# Reading an Interface on Peroxin-7, One Mutation at a Time

The target was Peroxin-7 from Coemansia, a member of the family of receptors that carry certain proteins to the peroxisome; the sequence used may be only one domain of it. The binder was a minibinder of 87 residues. Every structure and every outcome below was computed, and no laboratory measurement of affinity stands behind any of them.

Target sequence: MALSETKRMARAHSAAVHSLAIDNIEHRYLLSTGADISIQLYDLNNFEQTATCSRQVAPTSQIAANTASTHTRLVSGIDWYPLDNGMFTTSSFDHTLRVWDAESMTEACQFDLESRVFSHCMSYTGGHALIAATDESAHIRLCDLRTGSFAQSLLAHHSGSMAAAWSPEQPFVLASGGIDGTLKLWDIRRADSQLCSFGHSGDSEASPSDSSSTAIGGSMVVEL

Starting binder sequence: MSKTFTLEELRRMAEEVERLADSKDPEDKRRGAEIAREALFFIRDVLKYEGYRLSPEEREAYRQLMLRFRRALKRLVGGPEPFILLD

The predicted pose of the binder on its target:
Amino acid sequence: MALSETKRMARAHSAAVHSLAIDNIEHRYLLSTGADISIQLYDLNNFEQTATCSRQVAPTSQIAANTASTHTRLVSGIDWYPLDNGMFTTSSFDHTLRVWDAESMTEACQFDLESRVFSHCMSYTGGHALIAATDESAHIRLCDLRTGSFAQSLLAHHSGSMAAAWSPEQPFVLASGGIDGTLKLWDIRRADSQLCSFGHSGDSEASPSDSSSTAIGGSMVVEL
Amino acid sequence: MSKTFTLEELRRMAEEVERLADSKDPEDKRRGAEIAREALFFIRDVLKYEGYRLSPEEREAYRQLMLRFRRALKRLVGGPEPFILLD
Repeated sequence: MALSETKRMARAHSAAVHSLAIDNIEHRYLLSTGADISIQLYDLNNFEQTATCSRQVAPTSQIAANTASTHTRLVSGIDWYPLDNGMFTTSSFDHTLRVWDAESMTEACQFDLESRVFSHCMSYTGGHALIAATDESAHIRLCDLRTGSFAQSLLAHHSGSMAAAWSPEQPFVLASGGIDGTLKLWDIRRADSQLCSFGHSGDSEASPSDSSSTAIGGSMVVEL
Repeated sequence: MSKTFTLEELRRMAEEVERLADSKDPEDKRRGAEIAREALFFIRDVLKYEGYRLSPEEREAYRQLMLRFRRALKRLVGGPEPFILLD
């Protein structure tokens, strides 16, 4: 299959486009978000002709800005659920991570974080339904799609986290990156989420006596 | 074990699942959900790994069945957070 002519995406955003995601099942559906806070859904197999272009893809549906169910600030991330193209997620500077039904384009679930959400990630290898969400707080929150609730909080990066990624080979291992340049590894199955840290410190960064019965997660830092 | 299904088999499964979704018997609901999930896993794998070999008409047929099973599964599972999660 090859394109014989220039394809265009119909203009649907009134401001910069920040994030794109193509579904991982059919590679057919594109989501876009922009500074106008809207979320647009395109079917890449659905061409229209216009007066200026013989082949154009227009959005088939949207979540328009300033409606009752939309984000109120920049949408910082968008991604399809990796194992099913019926669901997608968004993270936003409005302090929320939201889960959407792609058929109806309605919100199915919302997680309220403490601050601006910079990114989120879901496992592509399966084994769990947890979304790791990064924000300006010292914690990385694990959002459970099955319950619609937070499952765990990892005391990760003092000044906040910019990125997180699940291991493709070890489904319960998470890597995280702090605004301060630190990197940490986590195994969320452990009681204290034993991990290593990639950063300089000669101090005791892992202490068995620091475990708390009120904490559902933690870290063990390994000097490099 | 992975099972394979023809489109005709999937259509019959969809009719059965939709019938079970209308039942008030909890056992019918559980059985319907099991059938729907099995069909959805199969259709997803066909679309993901075999989709490039399917005609546009075949791909659309699988997609329409996928939507039928998703809608039926939502009715079968119920609950406060009715997500359809395929692992």

The starting design sat on a patch of target loops and neighboring strands, and touched it mainly with two helices. On helix 2, binder R44 packed against target I25 and L83, L47 against target E26, and K48 against target I25. Helix 3 carried most of the charge. Binder R70 formed a salt bridge with target D84, hydrogen-bonded to target N85 and packed on G86, while R71 paired with target E103 and K74 with target D101. Binder R63 hydrogen-bonded to target Y29, although it also lay near target R28, which has the same charge. At the end of the binder's tail, D87 formed a salt bridge with target R146.

Each round tried one or more mutations on the best design so far, called the baseline. A variant replaced the baseline only if it ranked better.

## K48->N

This mutation on helix 2 was predicted to bind far worse, and the starting design remained the baseline. K48 had rested against target I25. With N48, the model offered no placement of the complex that could be trusted, so the new contacts cannot be read. One plausible reason is size: asparagine is much shorter than lysine and has less chain to lay against the isoleucine.

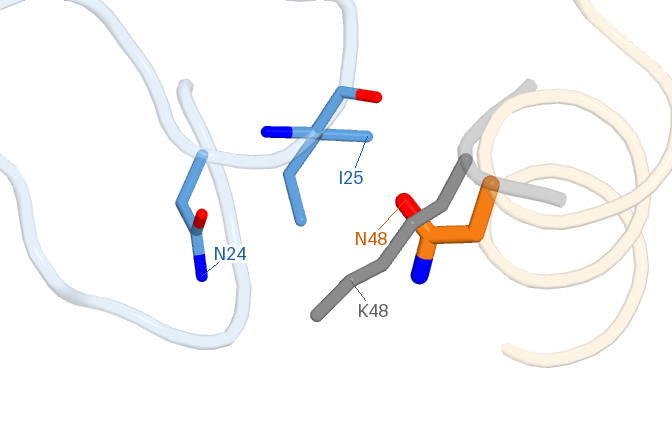
K48->N, with the variant laid onto the earlier design's pose: old side chain gray, new one orange, target residues N24 and I25 blue. Only one of the repeated predictions is pictured each time, with dashes for its possible hydrogen bonds; the text goes by what most predictions agree on, which may be fewer bonds.

## R63->N

Swapping this helix 3 arginine for asparagine was strongly disfavored by the calculation, so the baseline stood. R63 had hydrogen-bonded to target Y29 despite the like charge of target R28 close by. The variant again had no reliable predicted pose. Asparagine is polar but shorter, and may not have reached the tyrosine; relieving the crowding of like charges was evidently not enough to compensate.

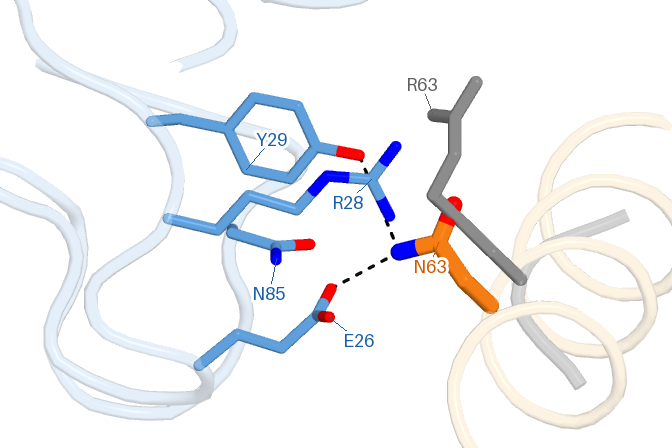
R63->N, with target residues E26, R28, Y29 and N85 drawn.

## R44->A

Trimming R44 to alanine ranked worse, and the baseline did not change. The arginine had packed on target I25 and L83; A44 only grazed them. The pose also shifted: binder L47 moved from target E26 to I25, binder F83 settled on target R146, and binder L86 on target A129. These new contacts did not rescue the prediction. Alanine probably left too little side chain to cover this spot.

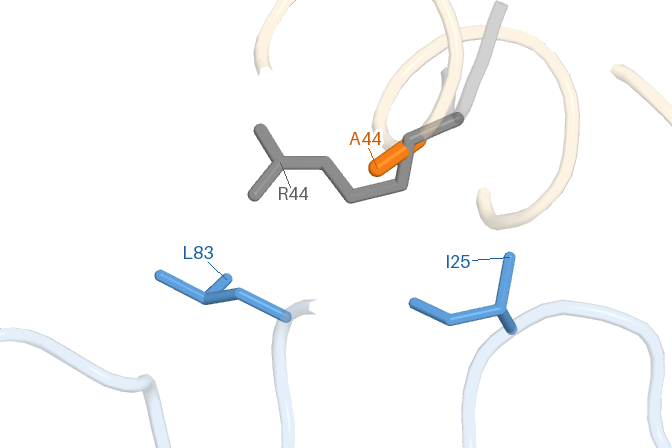
R44->A, with target residues I25 and L83 drawn.

## E60->D/P80->L/P82->R

Together, these three mutations were predicted to be beneficial, and the triple variant became the new baseline. On helix 3, E60 had only brushed target R28, and D60 made no steady contact. The larger changes came in the binder's tail, where neither proline had touched the target steadily. L80 now packed on target V99, A108, C109 and L145, and R82 formed a salt bridge with target D101. Nearby, binder F83 gained packing on target G86 and M87, and R71 on target E103.

A greasy side chain on a largely nonpolar patch and a positive charge beside an aspartate both make chemical sense. Still, the mutations arrived together, so this round could not divide the credit among them.

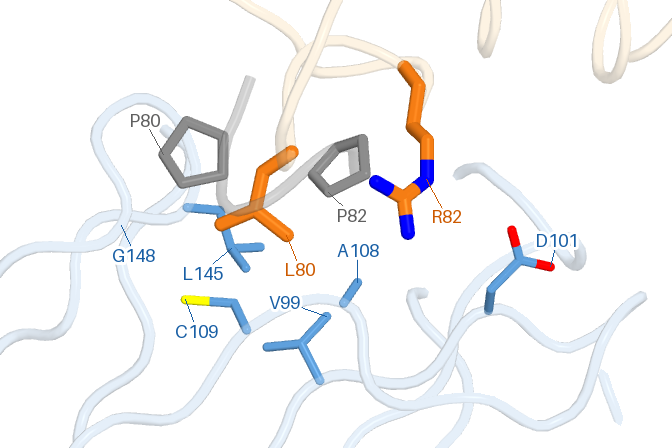
P80->L and P82->R, with the old binder laid onto the new pose and target residues V99, D101, A108, C109, L145 and G148 drawn.

## I84->L

This tail mutation was predicted to be roughly neutral, and it was not carried forward. I84 had packed on target D84 and hydrogen-bonded to it through its backbone. L84 instead packed on target Y81, A129, L145 and R146. Other contacts were traded as well: binder R70 gained packing on target G86, but binder R82 lost its salt bridge with target D101. Gains and losses may have roughly cancelled.

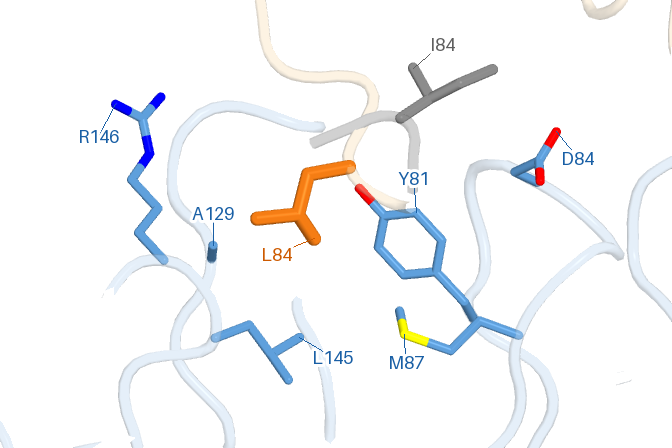
I84->L, with target residues Y81, D84, M87, A129, L145 and R146 drawn.

## R44->L

Replacing R44 with leucine was favored by the calculation, and the variant became the new baseline. In the previous baseline, R44 had packed on target I25, and its side chain had hydrogen-bonded to the backbone of target L83. L44 gave up that bond and packed on target I25 and D84.

The change had costs elsewhere, including the salt bridge between binder K74 and target E103 and the backbone hydrogen bond from binder I84 to target D84. A likely reason for the net gain is that leucine, being nonpolar, suits target I25 without having to bury a charge.

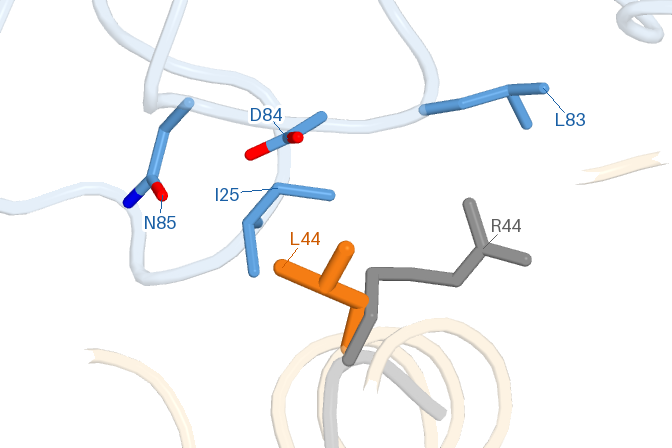
R44->L, with target residues I25, L83, D84 and N85 drawn.

## L80->Y/R82->A/I84->V

This trio in the tail was predicted to bind worse, and the baseline was kept. Y80 held on to target C109 and L145 but lost V99 and A108. A82 made no steady contact, so the salt bridge from R82 to target D101 was gone. V84 packed on target L145 and R146 just as I84 had. Binder K74 regained its salt bridge with target E103, which did not make up the difference. The lost charge pair may have contributed, but the round does not separate the three mutations.

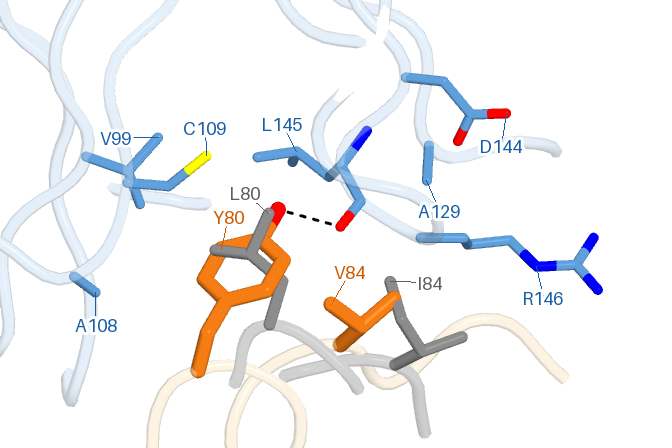
L80->Y and I84->V, with target residues V99, A108, C109, A129, D144, L145 and R146 drawn.

## I84->W

Even a switch to tryptophan here left the predicted ranking about where it was, and the baseline stayed. I84 had packed on target L145 and R146. W84 kept R146, let go of L145, and spread over target G127, H128 and A129. The large aromatic ring found more neighbors, but that extra contact brought no clear predicted gain.

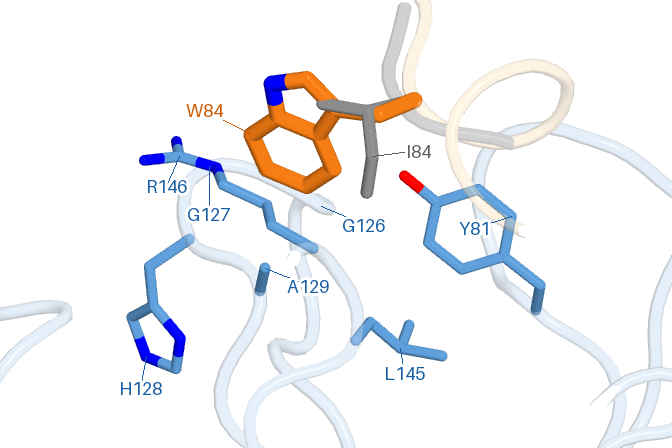
I84->W, with target residues Y81, G126, G127, H128, A129, L145 and R146 drawn.

## L44->Q/R82->H/L86->I

The calculation ranked this combination far worse, and the baseline was unchanged. Q44 still packed on target I25 and D84, and even added a hydrogen bond to D84. H82 made no steady contact, which removed the salt bridge from R82 to target D101. I86 kept target G126 and added H128 and A129. Away from the mutated positions, binder R63 lost its salt bridge with target E26.

The lost charge pairs may be part of the answer, but no single mutation can be blamed. The lesson is that an added hydrogen bond does not guarantee a better prediction.

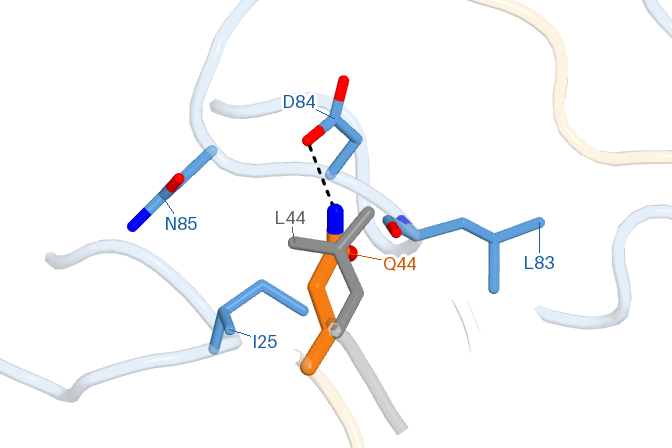
L44->Q, with target residues I25, L83, D84 and N85 drawn.

## F69->L

This helix 3 mutation was predicted to bind better, and it gave a new baseline. Neither F69 nor L69 made steady contact with the target, so any effect had to be indirect. Binder K74 regained its salt bridge with target E103, binder F83 its packing on target G86, and binder I84 its backbone hydrogen bond to target D84. Against that, binder R70, R71 and L80 each lost a packing contact. The contacts do not explain how a residue away from the interface brought this about.

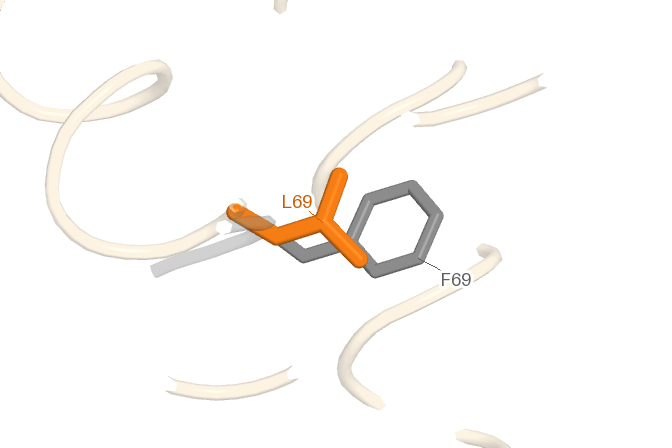
F69->L, where no target residue is close enough to be drawn.

## L44->Y/R82->K/I84->D

This set was predicted to destabilize the complex badly, and the baseline held. Y44 packed on target I25 and D84 as L44 had, and added a hydrogen bond to D84. K82 preserved the salt bridge with target D101. D84 in the binder exchanged the backbone hydrogen bond and packing of I84 for a salt bridge with target R146.

On paper, little seems missing at the mutated positions. Elsewhere, binder K48 lost its hydrogen bond to the backbone of target P82, and binder F83 lost packing on target D101 and A108. The contacts do not fully account for so large a drop, and the three mutations cannot be told apart.

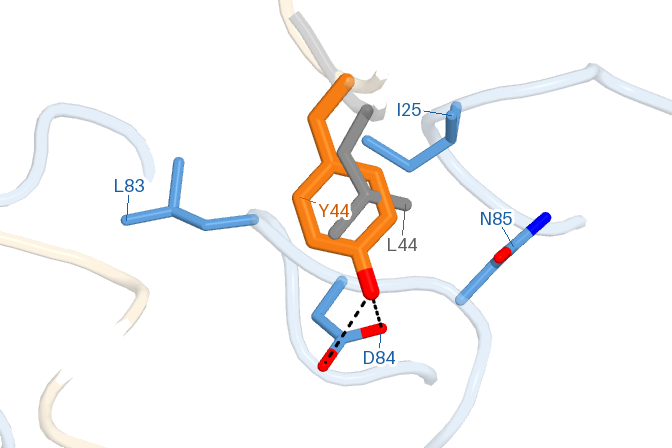
L44->Y, with target residues I25, L83, D84 and N85 drawn.

## D87->Q

At the last residue of the tail, this mutation was predicted to be neutral, and the baseline was retained. D87 had only skimmed target G127 and R146 in the baseline, no longer holding the salt bridge seen in the starting design. Q87 made a hydrogen bond to target R146 through its backbone. Since a backbone bond depends little on the side chain's identity, a small effect is unsurprising.

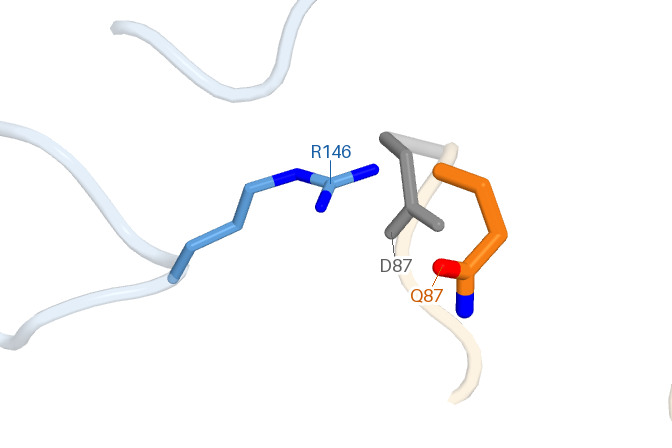
D87->Q, with target residue R146 drawn.

## R63->N/R70->L/R71->L

Removing three helix 3 arginines at once ranked far worse, and the baseline remained. R63 had paired with target E26, packed on R28 and hydrogen-bonded to Y29; R70 had held target D84 and N85; R71 had paired with target E103. In the variant, the binder was placed on a different part of the target. There L70 packed on target L183, L185 and F198, L71 on L185, and N63 barely met A163, A164 and A165.

Probably the loss of so much positive charge weakened the hold on the original acidic site, though the round cannot apportion the damage.

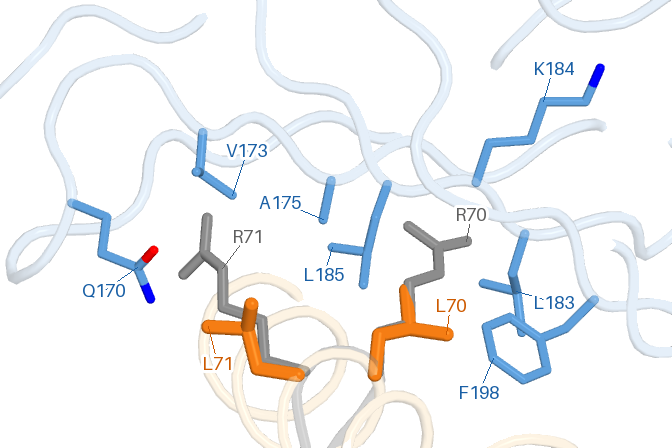
R70->L and R71->L, with the old binder laid onto the new pose and target residues Q170, V173, A175, L183, K184, L185 and F198 drawn.

## L80->D

Putting an aspartate at position 80 was heavily disfavored by the calculation, so the baseline survived. L80 had packed on target V99, C109 and L145; D80 made no steady contact. Binder F83 took up packing on target V99 and L145 but left G86 and D101, and binder R82 lost its salt bridge with target D101. A charged side chain is a poor match for a mostly nonpolar patch, which likely explains at least part of the result.

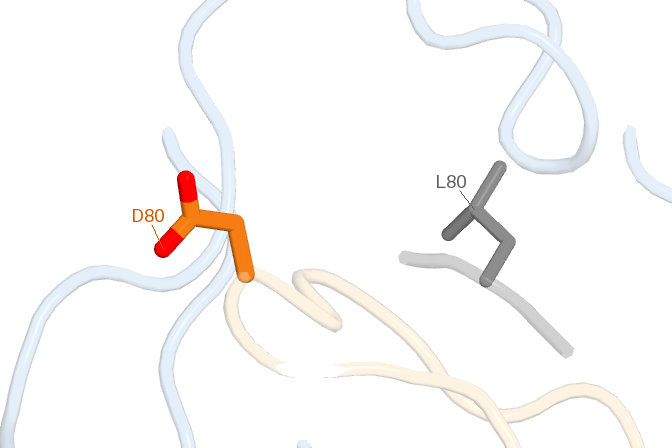
L80->D, with the old binder laid onto the new pose; no target residue is close enough to be drawn.

## R71->Q/K74->R/F83->L

This group was predicted to bind worse, and the baseline was not replaced. Q71 lost the salt bridge with target E103. R74 kept both of K74's salt bridges, to target D101 and E103. L83 packed on target M87 and D101 but no longer on G86 or A108, where F83 had also reached. Binder I84 and L85 lost contacts too. The missing charge at 71 and the smaller side chain at 83 are both reasonable suspects, and the round does not choose between them.

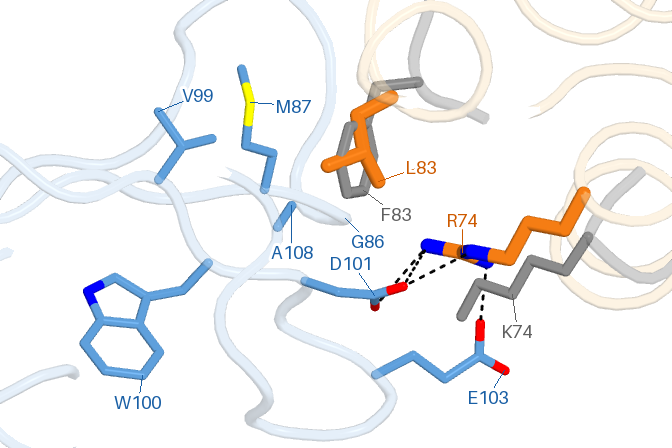
F83->L and K74->R, with target residues G86, M87, V99, W100, D101, E103 and A108 drawn.

## L44->E

As a lone mutation, glutamate at position 44 was predicted to bind far worse, and the baseline stayed in place. E44 packed on the same target residues as L44, I25 and D84. The difference was its negative charge, now close to the negative charge of target D84. Repulsion between the two is the likely reason.

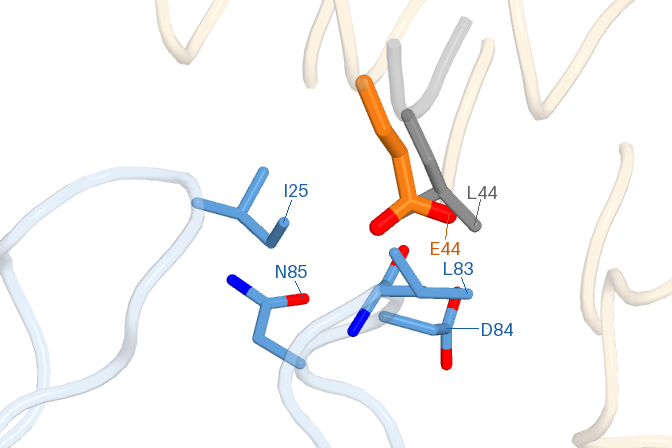
L44->E, with target residues I25, L83, D84 and N85 drawn.

## L80->S

Serine at position 80 ranked worse, and the baseline was left as it was. L80's packing on target V99, C109 and L145 disappeared. In exchange, the side chain of S80 hydrogen-bonded to the backbone of target L145 and R146, and binder R71 gained packing on target E103. The small polar side chain probably could not replace the nonpolar surface that leucine had covered.

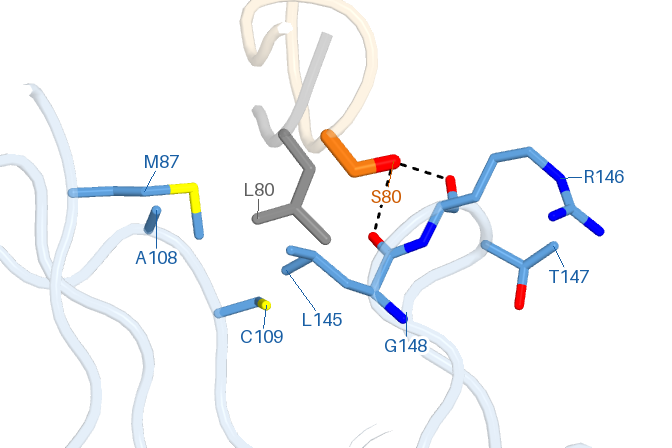
L80->S, with target residues M87, A108, C109, L145, R146, T147 and G148 drawn.

## L47->W/Y52->H/R63->Q

This combination was predicted to bind far worse, and the baseline was not displaced. W47 kept target I25 and added E26. Neither Y52 nor H52 touched the target steadily. Q63 only grazed target E26 and R28, whereas R63 had made a salt bridge with E26 and a hydrogen bond to Y29. Losing that charged anchor is the clearest change in the contacts, but the other two mutations may have mattered as well.

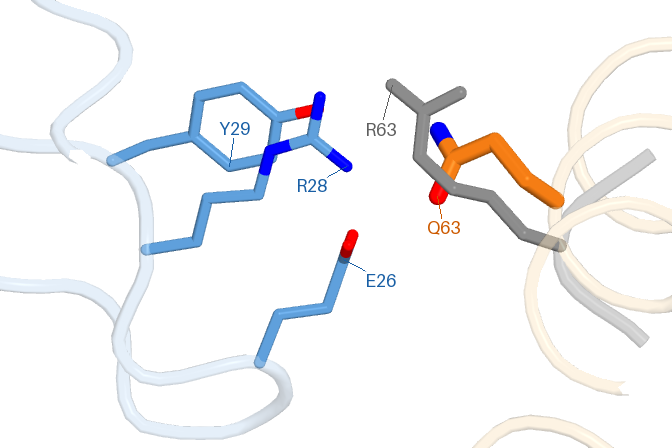
R63->Q, with target residues E26, R28 and Y29 drawn.

## The final design

The best design overall was the baseline set by F69->L, which also carried E60->D, P80->L, P82->R and R44->L. It was predicted to bind far better than the starting design, with a confidently modelled interface.

Final binder sequence: MSKTFTLEELRRMAEEVERLADSKDPEDKRRGAEIAREALFFILDVLKYEGYRLSPEERDAYRQLMLRLRRALKRLVGGLERFILLD

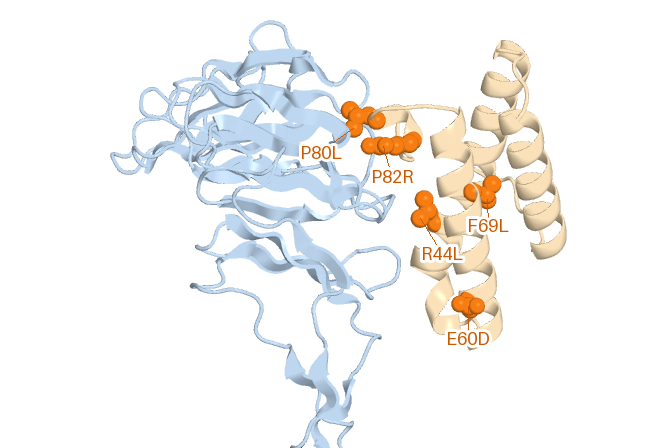
The whole final complex, target pale blue and binder pale orange, with the side chains that differ from the start as orange spheres.

## What this target wants from a binder

The predictions favored a binder that pairs positive charge with the target's acidic residues and fills the gaps between them with nonpolar side chains. On helix 3 of the final design, R63 met target E26 and Y29, R70 met D84 and N85, R71 met E103, and K74 met D101 and E103. Position 63 has the firmest support, since R63->N alone was predicted to be far worse. R70 and R71 were changed only alongside other mutations, so their individual worth is less certain. Lysine and arginine made the same salt bridges at 74, but that swap was never tested alone.

On helix 2, position 44 favored leucine against target I25 and D84. Alanine ranked below the original arginine, and glutamate, placed near an aspartate, fell far below leucine. Glutamine and tyrosine also appeared in much weaker variants, though always in company. K48 deserves to be kept, as asparagine there was predicted to be far worse.

In the tail, position 80 called for a nonpolar side chain against target V99, C109 and L145: serine ranked worse than leucine, and aspartate far worse. A positive charge at 82 can pair with target D101, but its own contribution was never isolated. F83 packed well, with the same caveat. Position 84 tolerated isoleucine, leucine or tryptophan, and position 87 accepted aspartate or glutamine, so neither looks like a place for large gains.

What the predictions advise against is negative charge near target D84, polar or charged groups on the nonpolar patch at position 80, and the loss of the arginine at 63. Two cautions complete the picture. New contacts did not always bring a better prediction, and F69->L improved the ranking without touching the target at all.